# Side-chain replacements in a minibinder against a VOC domain-containing protein

The target is a VOC domain-containing protein from Verrucomicrobiota.

Target sequence: MKPQFTSIPFFVYPVRDMARAKAFYGGVLGLEQGHQWEDKWAEYNVGETTLALSTVMDNAQLGAKAGAVALETDEFEETVAYLKGNGVKFALEPVDTGVCKFARFEDPDGNHLVLHKKHPSTPG

Starting minibinder: GPAEELARKLDETLKGFSEKMKKVRDSPDGMYKLFNETAAEGTRAYEEAVKKHGDSKELQDVFRNFPTNLFIHFSVMMWHYFRNHQ

Here is the predicted structure of the unmutated complex.
């Protein structure tokens, strides 16, 4: 059975210069800025999706295909099995972070995707 | 072989990173410090492999995934941080 994907919670792009990137995403593109931590992490809201920019790692270390999109699923283990059964290459096997499960896989061109399932929210 | 040895060391490093991140996930500064320490550890493992065995495409290919896996894990945790700390 094919996976059911419910949302794109976030997309992350490494950037070399936060001020320059914000001038483009906030200024030229006009995206609404959300949260920010110093000059290392800035979020832009696109509907319910976060487009995140990060300076924490150099593009030279990450290579030309450094960005990634997250795909949210309620059926994490089933989706992993389905993708592997279809020959999809996982570059990072599943990790439970304490707040989510995620894994990293690639499309046929080597572009990065993140399989993601958020843990249920803790009541407040 | 040398590539498999490096891959095992990097996998151990990422698993250690994953466990330690759980302990610092409520602190961007703490997560960033751990990220940098872990990046340096992986780089040293690659450099030691190159010094011991000579550089190769196989070693480069094995190491290439490590920065990306580390960056993505950090990014996942930062996104969650802001969902949980409004």

Every structure and every effect on binding described here comes from computation, not experiment.

## Asn69→Val

Asn69, in the binder's third helix, hydrogen-bonds to the target's Arg104 and Ala91 backbone and rests against Leu92. The mutant is classified as affinity-neutral in prediction, so the starting design remains the baseline. Valine makes no persistent target contact, and binder Asn65 and Thr68 also lose Arg104. The contacts do not explain why these losses cost so little.

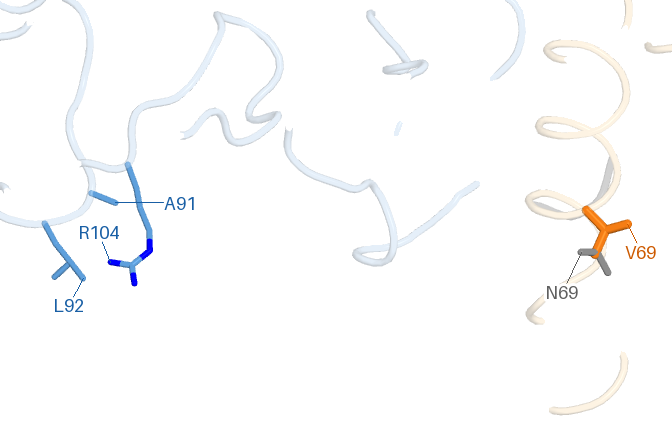
Asn69→Val beside target Ala91, Leu92 and Arg104, with the old side chain gray, the new one orange and target residues blue. In every panel, a dashed line is a polar contact in that particular model; the description keeps to bonds found in a majority of the models.

## Pro67→Leu

Pro67, in the same helix, lies against the target's Met57 and Gln61. Following its replacement by leucine, the binder is predicted to bind far more strongly, and this mutant becomes the baseline. Leucine keeps Met57, while binder Arg64 reaches target Leu62 and binder Asn65 hydrogen-bonds to the target's Ala91 backbone. Removing proline may regularize the helix and seat these neighbors better.

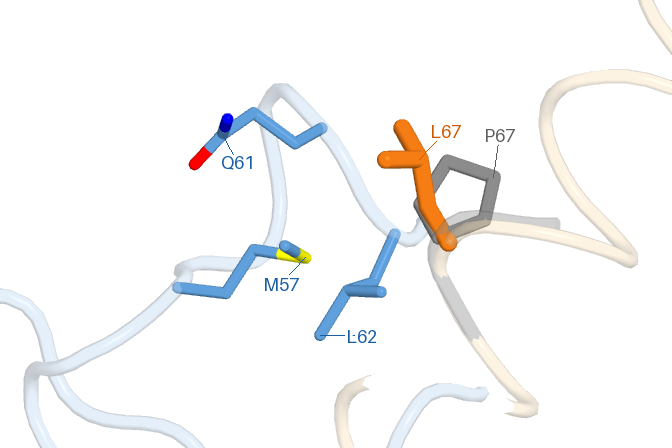
Pro67→Leu with target Met57, Gln61 and Leu62.

## Arg64→Val

Binder Arg64 now leans on the target's Leu62. With valine here, binding is expected to decrease relative to the baseline. The shorter side chain only grazes Gln61 and Leu62, and binder Asn65 loses its bond to target Ala91. Arginine's long aliphatic stem probably supplies reach that valine lacks.

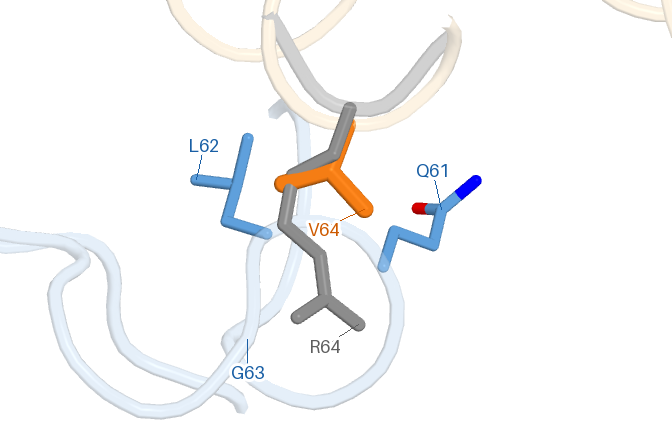
Arg64→Val with target Gln61, Leu62 and Gly63.

## Leu67→Tyr

Binder Leu67 sits against the target's Met57. For tyrosine, the computed binding outlook is negative, and leucine stays. Tyrosine retains Met57 and hydrogen-bonds to the Asp58 backbone, but binder Phe35 loses target Met57 and binder Phe71 loses target Leu62. The ring seems to disturb a hydrophobic cluster that accommodates leucine.

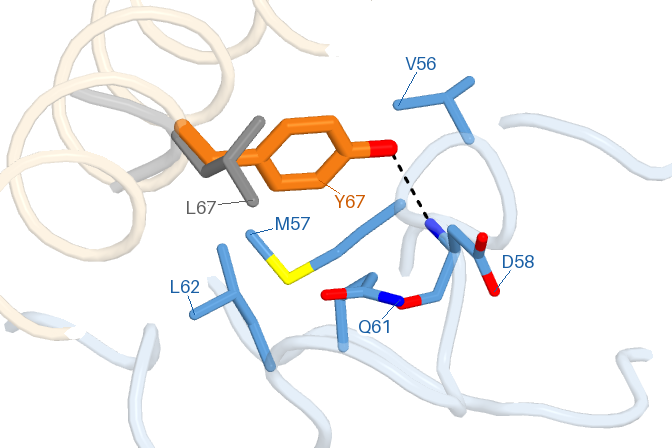
Leu67→Tyr with target Val56, Met57, Asp58, Gln61 and Leu62.

## Phe82→Arg

Phe82, near the binder's C-terminus, contacts the target's His35, Trp37, Trp41 and Glu43. The predicted affinity conferred by arginine trails far behind that of the baseline. The mutant cannot be placed on the target with confidence, so its contacts are unknown. Although arginine could in principle pair with Glu43, this largely aromatic site probably needs a nonpolar ring.

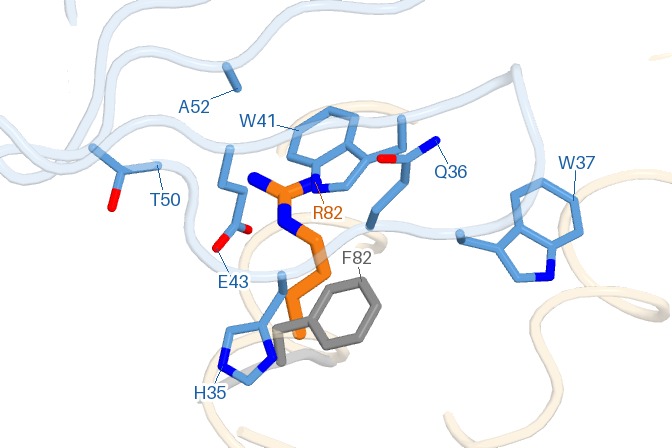
Phe82→Arg laid onto the earlier design's pose, with target His35, Trp37, Trp41 and Glu43 among the residues drawn.

## Val76→Trp

Val76, in the binder's third helix, touches the target's Phe10 and Phe102. The tryptophan mutant is predicted to be affinity-reducing. The indole meets Pro9 and Phe10 but gives up Phe102, while binder Thr68 and Phe82 lose target His112 and Glu43, respectively. Such distant losses suggest that the bulky ring shifts the helix.

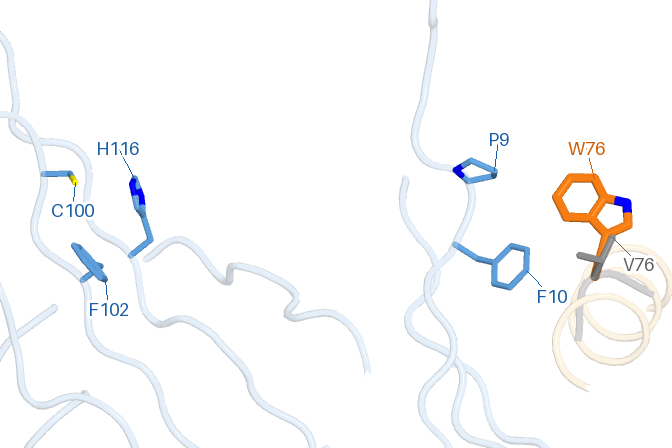
Val76→Trp with target Pro9, Phe10, Cys100, Phe102 and His116.

## His73→Trp

Binder His73 rests on the target's Thr97 and Phe102. After replacement by tryptophan, the binder is expected to bind more weakly. Tryptophan keeps both partners and adds Leu92 and Val95, so the contacts offer no clear explanation. Covering more of the target is not necessarily an advantage.

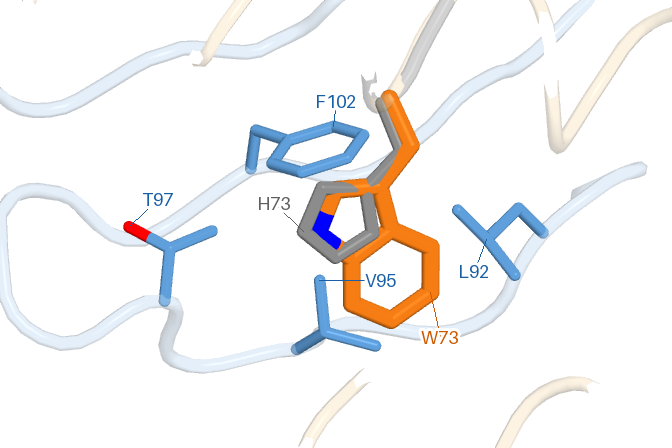
His73→Trp with target Leu92, Val95, Thr97 and Phe102.

## Phe71→Trp

Binder Phe71 fills a mostly hydrophobic site formed by the target's Val12, Pro14, Ser54, Val56, Met57 and Leu62. With tryptophan, modelled binding falls below the baseline. The larger ring reaches Tyr13 and Gly67 and hydrogen-bonds to Ser54, but leaves Val56. The site appears better matched to phenylalanine's size and nonpolar character.

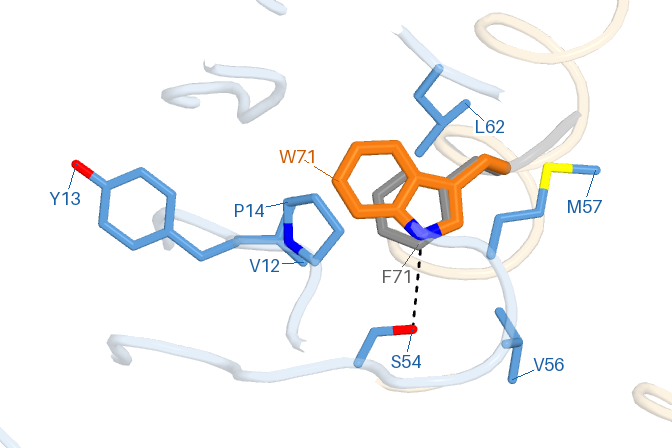
Phe71→Trp with target Val12, Tyr13, Pro14, Ser54, Val56, Met57 and Leu62.

## Thr68→Ile

Binder Thr68 lies against the target's Arg104 and His112. The predicted outlook for isoleucine is positive, and this mutant becomes the baseline. Both contacts persist, while binder Arg64 moves from target Leu62 to Ala64 and binder Phe71 loses target Met57. Isoleucine preserves threonine's β-branch without the hydroxyl, plausibly suiting the nonpolar faces of its partners.

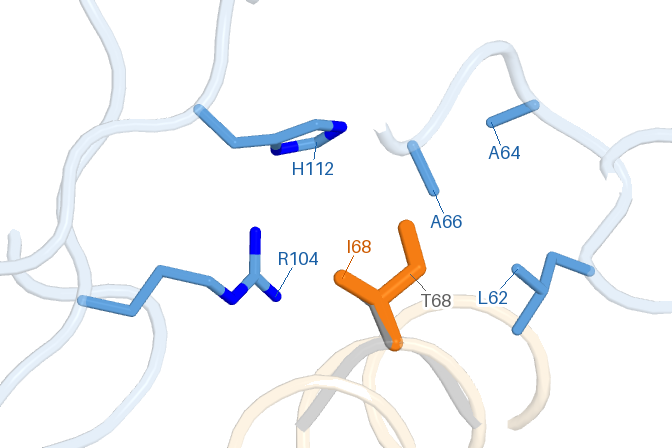
Thr68→Ile with target Leu62, Ala64, Ala66, Arg104 and His112.

## Pro28→Ala

Pro28, in the binder's second helix, meets the target's Trp37. Alanine confers a computed affinity below that of the baseline. It still touches Trp37, and no other contact changes. Proline's ring may cover the indole better, or its rigidity may steady the start of the helix.

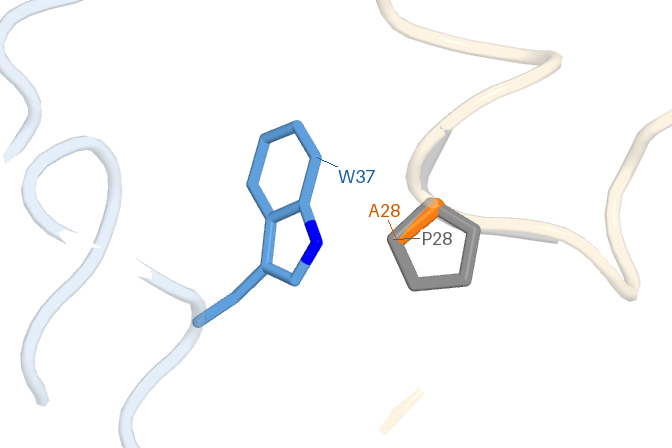
Pro28→Ala with target Trp37.

## Phe17→Tyr

Phe17, in the binder's first helix, has no lasting contact with the target. The tyrosine mutant is predicted to be roughly affinity-neutral and is not retained. Tyrosine likewise stays clear of the target, which probably accounts for the tolerance, although binder His73 and Met77 lose target Thr97 and Val99, respectively.

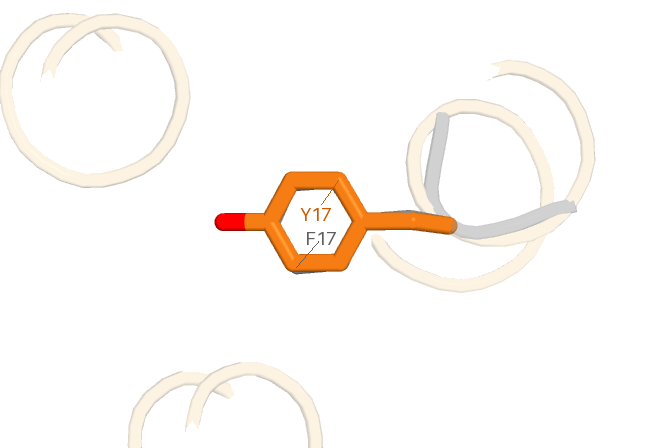
Phe17→Tyr, with no target residue close enough to be drawn.

## Ile68→Leu

Binder Ile68 contacts the target's Arg104 and His112. Following replacement by its isomer leucine, the binder is predicted to bind far more weakly. Leucine keeps both partners and adds Leu62 and Ala66, while binder Arg64 loses target Ala64. These contacts hardly explain so large a drop, but the β-branched shape shared by threonine and isoleucine may matter.

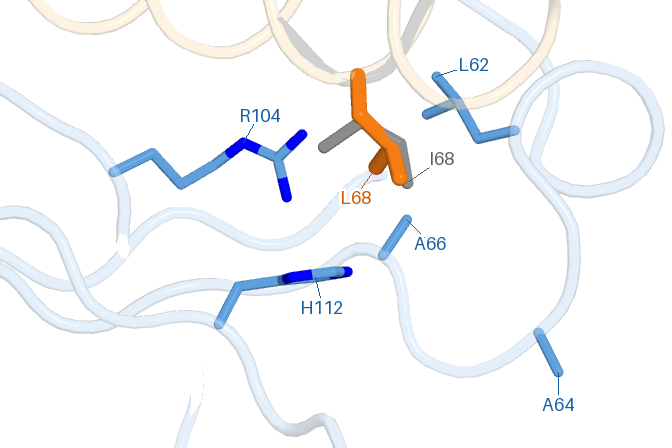
Ile68→Leu with target Leu62, Ala64, Ala66, Arg104 and His112.

## Ile72→Tyr

Binder Ile72 only brushes the target's Val12, Ala66, Ala68, Phe102, Arg104 and Val114. With tyrosine, binding is expected to decrease sharply relative to the baseline. The ring presses on target Ala68 and Arg104 and hydrogen-bonds to the Ala68 backbone, while contacts shift at binder Arg64, Leu67 and Ile68. The apparent space is probably too small for tyrosine.

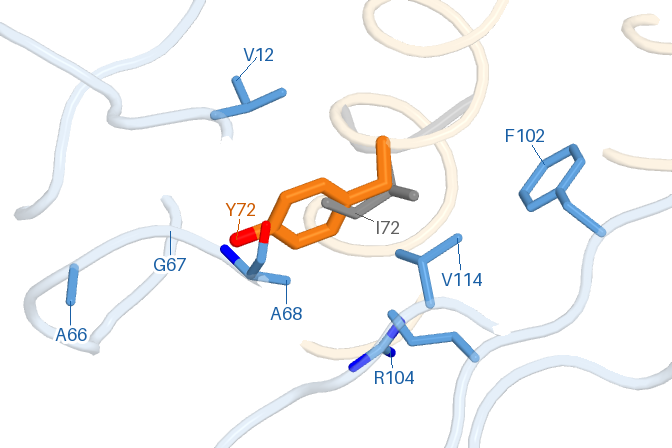
Ile72→Tyr with target Val12, Ala66, Gly67, Ala68, Phe102, Arg104 and Val114.

## Phe74→Tyr

Binder Phe74 rests against the target's Val56. Tyrosine has a positive binding outlook in the model, and this mutant becomes the baseline. Its ring keeps Val56, while binder Asp29 gains target Trp37 and binder Ile72 gains target Phe102. No hydrogen bond from the hydroxyl to the target appears, so the benefit may come from a subtle reseating of the binder.

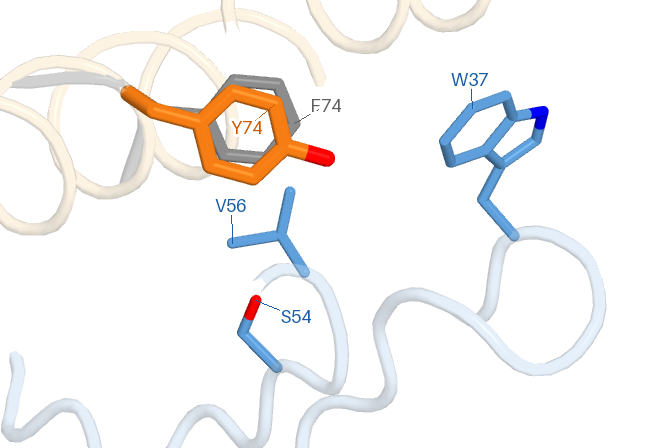
Phe74→Tyr with target Trp37, Ser54 and Val56.

## Trp79→Met

Binder Trp79 nestles among the target's Pro9, Phe10, Trp41 and Thr50, hydrogen-bonding to the last. The predicted affinity with methionine trails that of the baseline. Methionine loses Pro9 and the hydrogen bond, and binder Arg25, Met77 and Phe82 also lose contacts, although binder Arg83 bonds to the Pro9 backbone. A flexible thioether apparently cannot replace the indole's breadth and donor group.

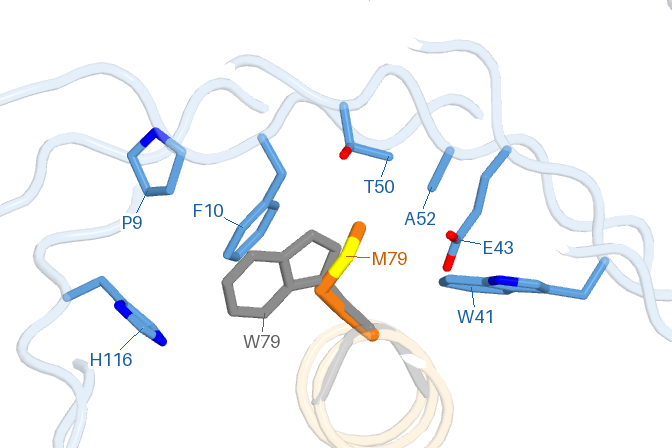
Trp79→Met with target Pro9, Phe10, Trp41, Glu43, Thr50, Ala52 and His116.

## Asn69→Ala

Binder Asn69 still hydrogen-bonds to the target's Ala91 and Arg104 and touches Leu92. The alanine mutant is classified as strongly affinity-reducing in prediction. Alanine scarcely reaches Leu92 or Arg104, and binder Asn65, Ile72 and His73 lose target Ala91, Phe102 and Thr97, respectively. Because valine is tolerated in the starting design, the missing hydrogen bonds are an incomplete explanation; side-chain bulk or the altered baseline may contribute.

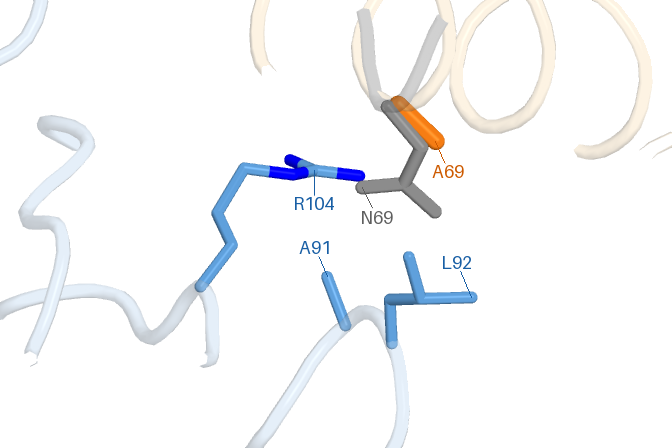
Asn69→Ala with target Ala91, Leu92 and Arg104.

## Ala39→Gly

Ala39, in the binder's second helix, makes only glancing contact with the target's Met57. After replacement by glycine, the binder is expected to bind far more weakly. That contact fades, and binder Arg64 and Leu67 lose target Ala64 and Leu62, respectively. Glycine may loosen the helix and remove support for the neighboring interface.

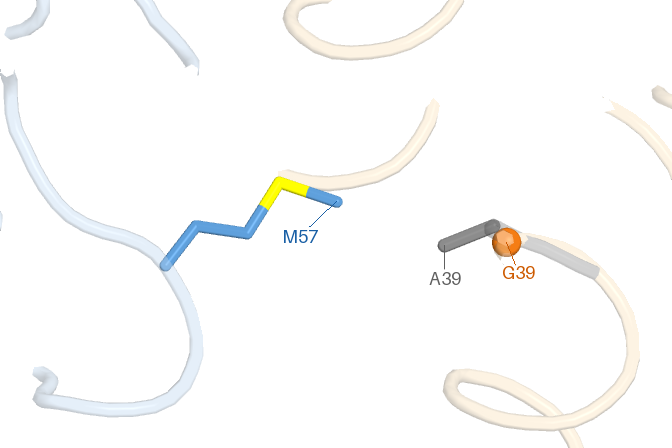
Ala39→Gly with target Met57.

## The final design

The best design carries Pro67→Leu, Thr68→Ile and Phe74→Tyr. Its interface is modelled with confidence, and it is predicted to bind far better than the starting design.

Final minibinder: GPAEELARKLDETLKGFSEKMKKVRDSPDGMYKLFNETAAEGTRAYEEAVKKHGDSKELQDVFRNFLINLFIHYSVMMWHYFRNHQ

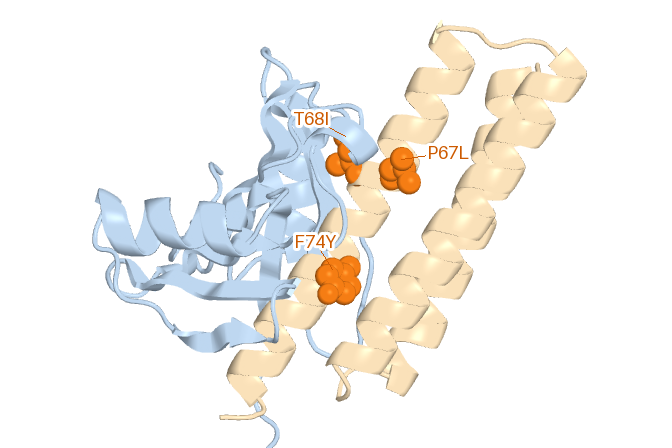
The final complex, with the target pale blue, the binder pale orange and side chains that differ from the start as orange spheres.

## What the target wants from a binder

The predictions favor a largely hydrophobic third helix with closely fitted side chains. Its aromatic anchors are Phe71 among target Val12, Pro14, Val56 and Leu62, Trp79 beside target Phe10, Trp41 and Thr50, and Phe82 against target Trp37 and Trp41. They also favor leucine at binder position 67 against target Met57, β-branched isoleucine at 68 against target Arg104 and His112, and tyrosine at 74 against target Val56.

Around this core, the predictions support keeping the binder's long Arg64, polar Asn69, modestly sized His73, and aliphatic Ile72 and Val76, together with Pro28 and Ala39 in the second helix. They disfavor larger aromatics at 67, 71, 72, 73 and 76, leucine at 68, methionine at 79, arginine at 82, and trimming the side chains at 39 or 69 to glycine or alanine, respectively. Shape and helical support appear to matter more than added contacts, since the new hydrogen bonds made by Tyr67, Trp71 and Tyr72 all accompany weaker predicted binding.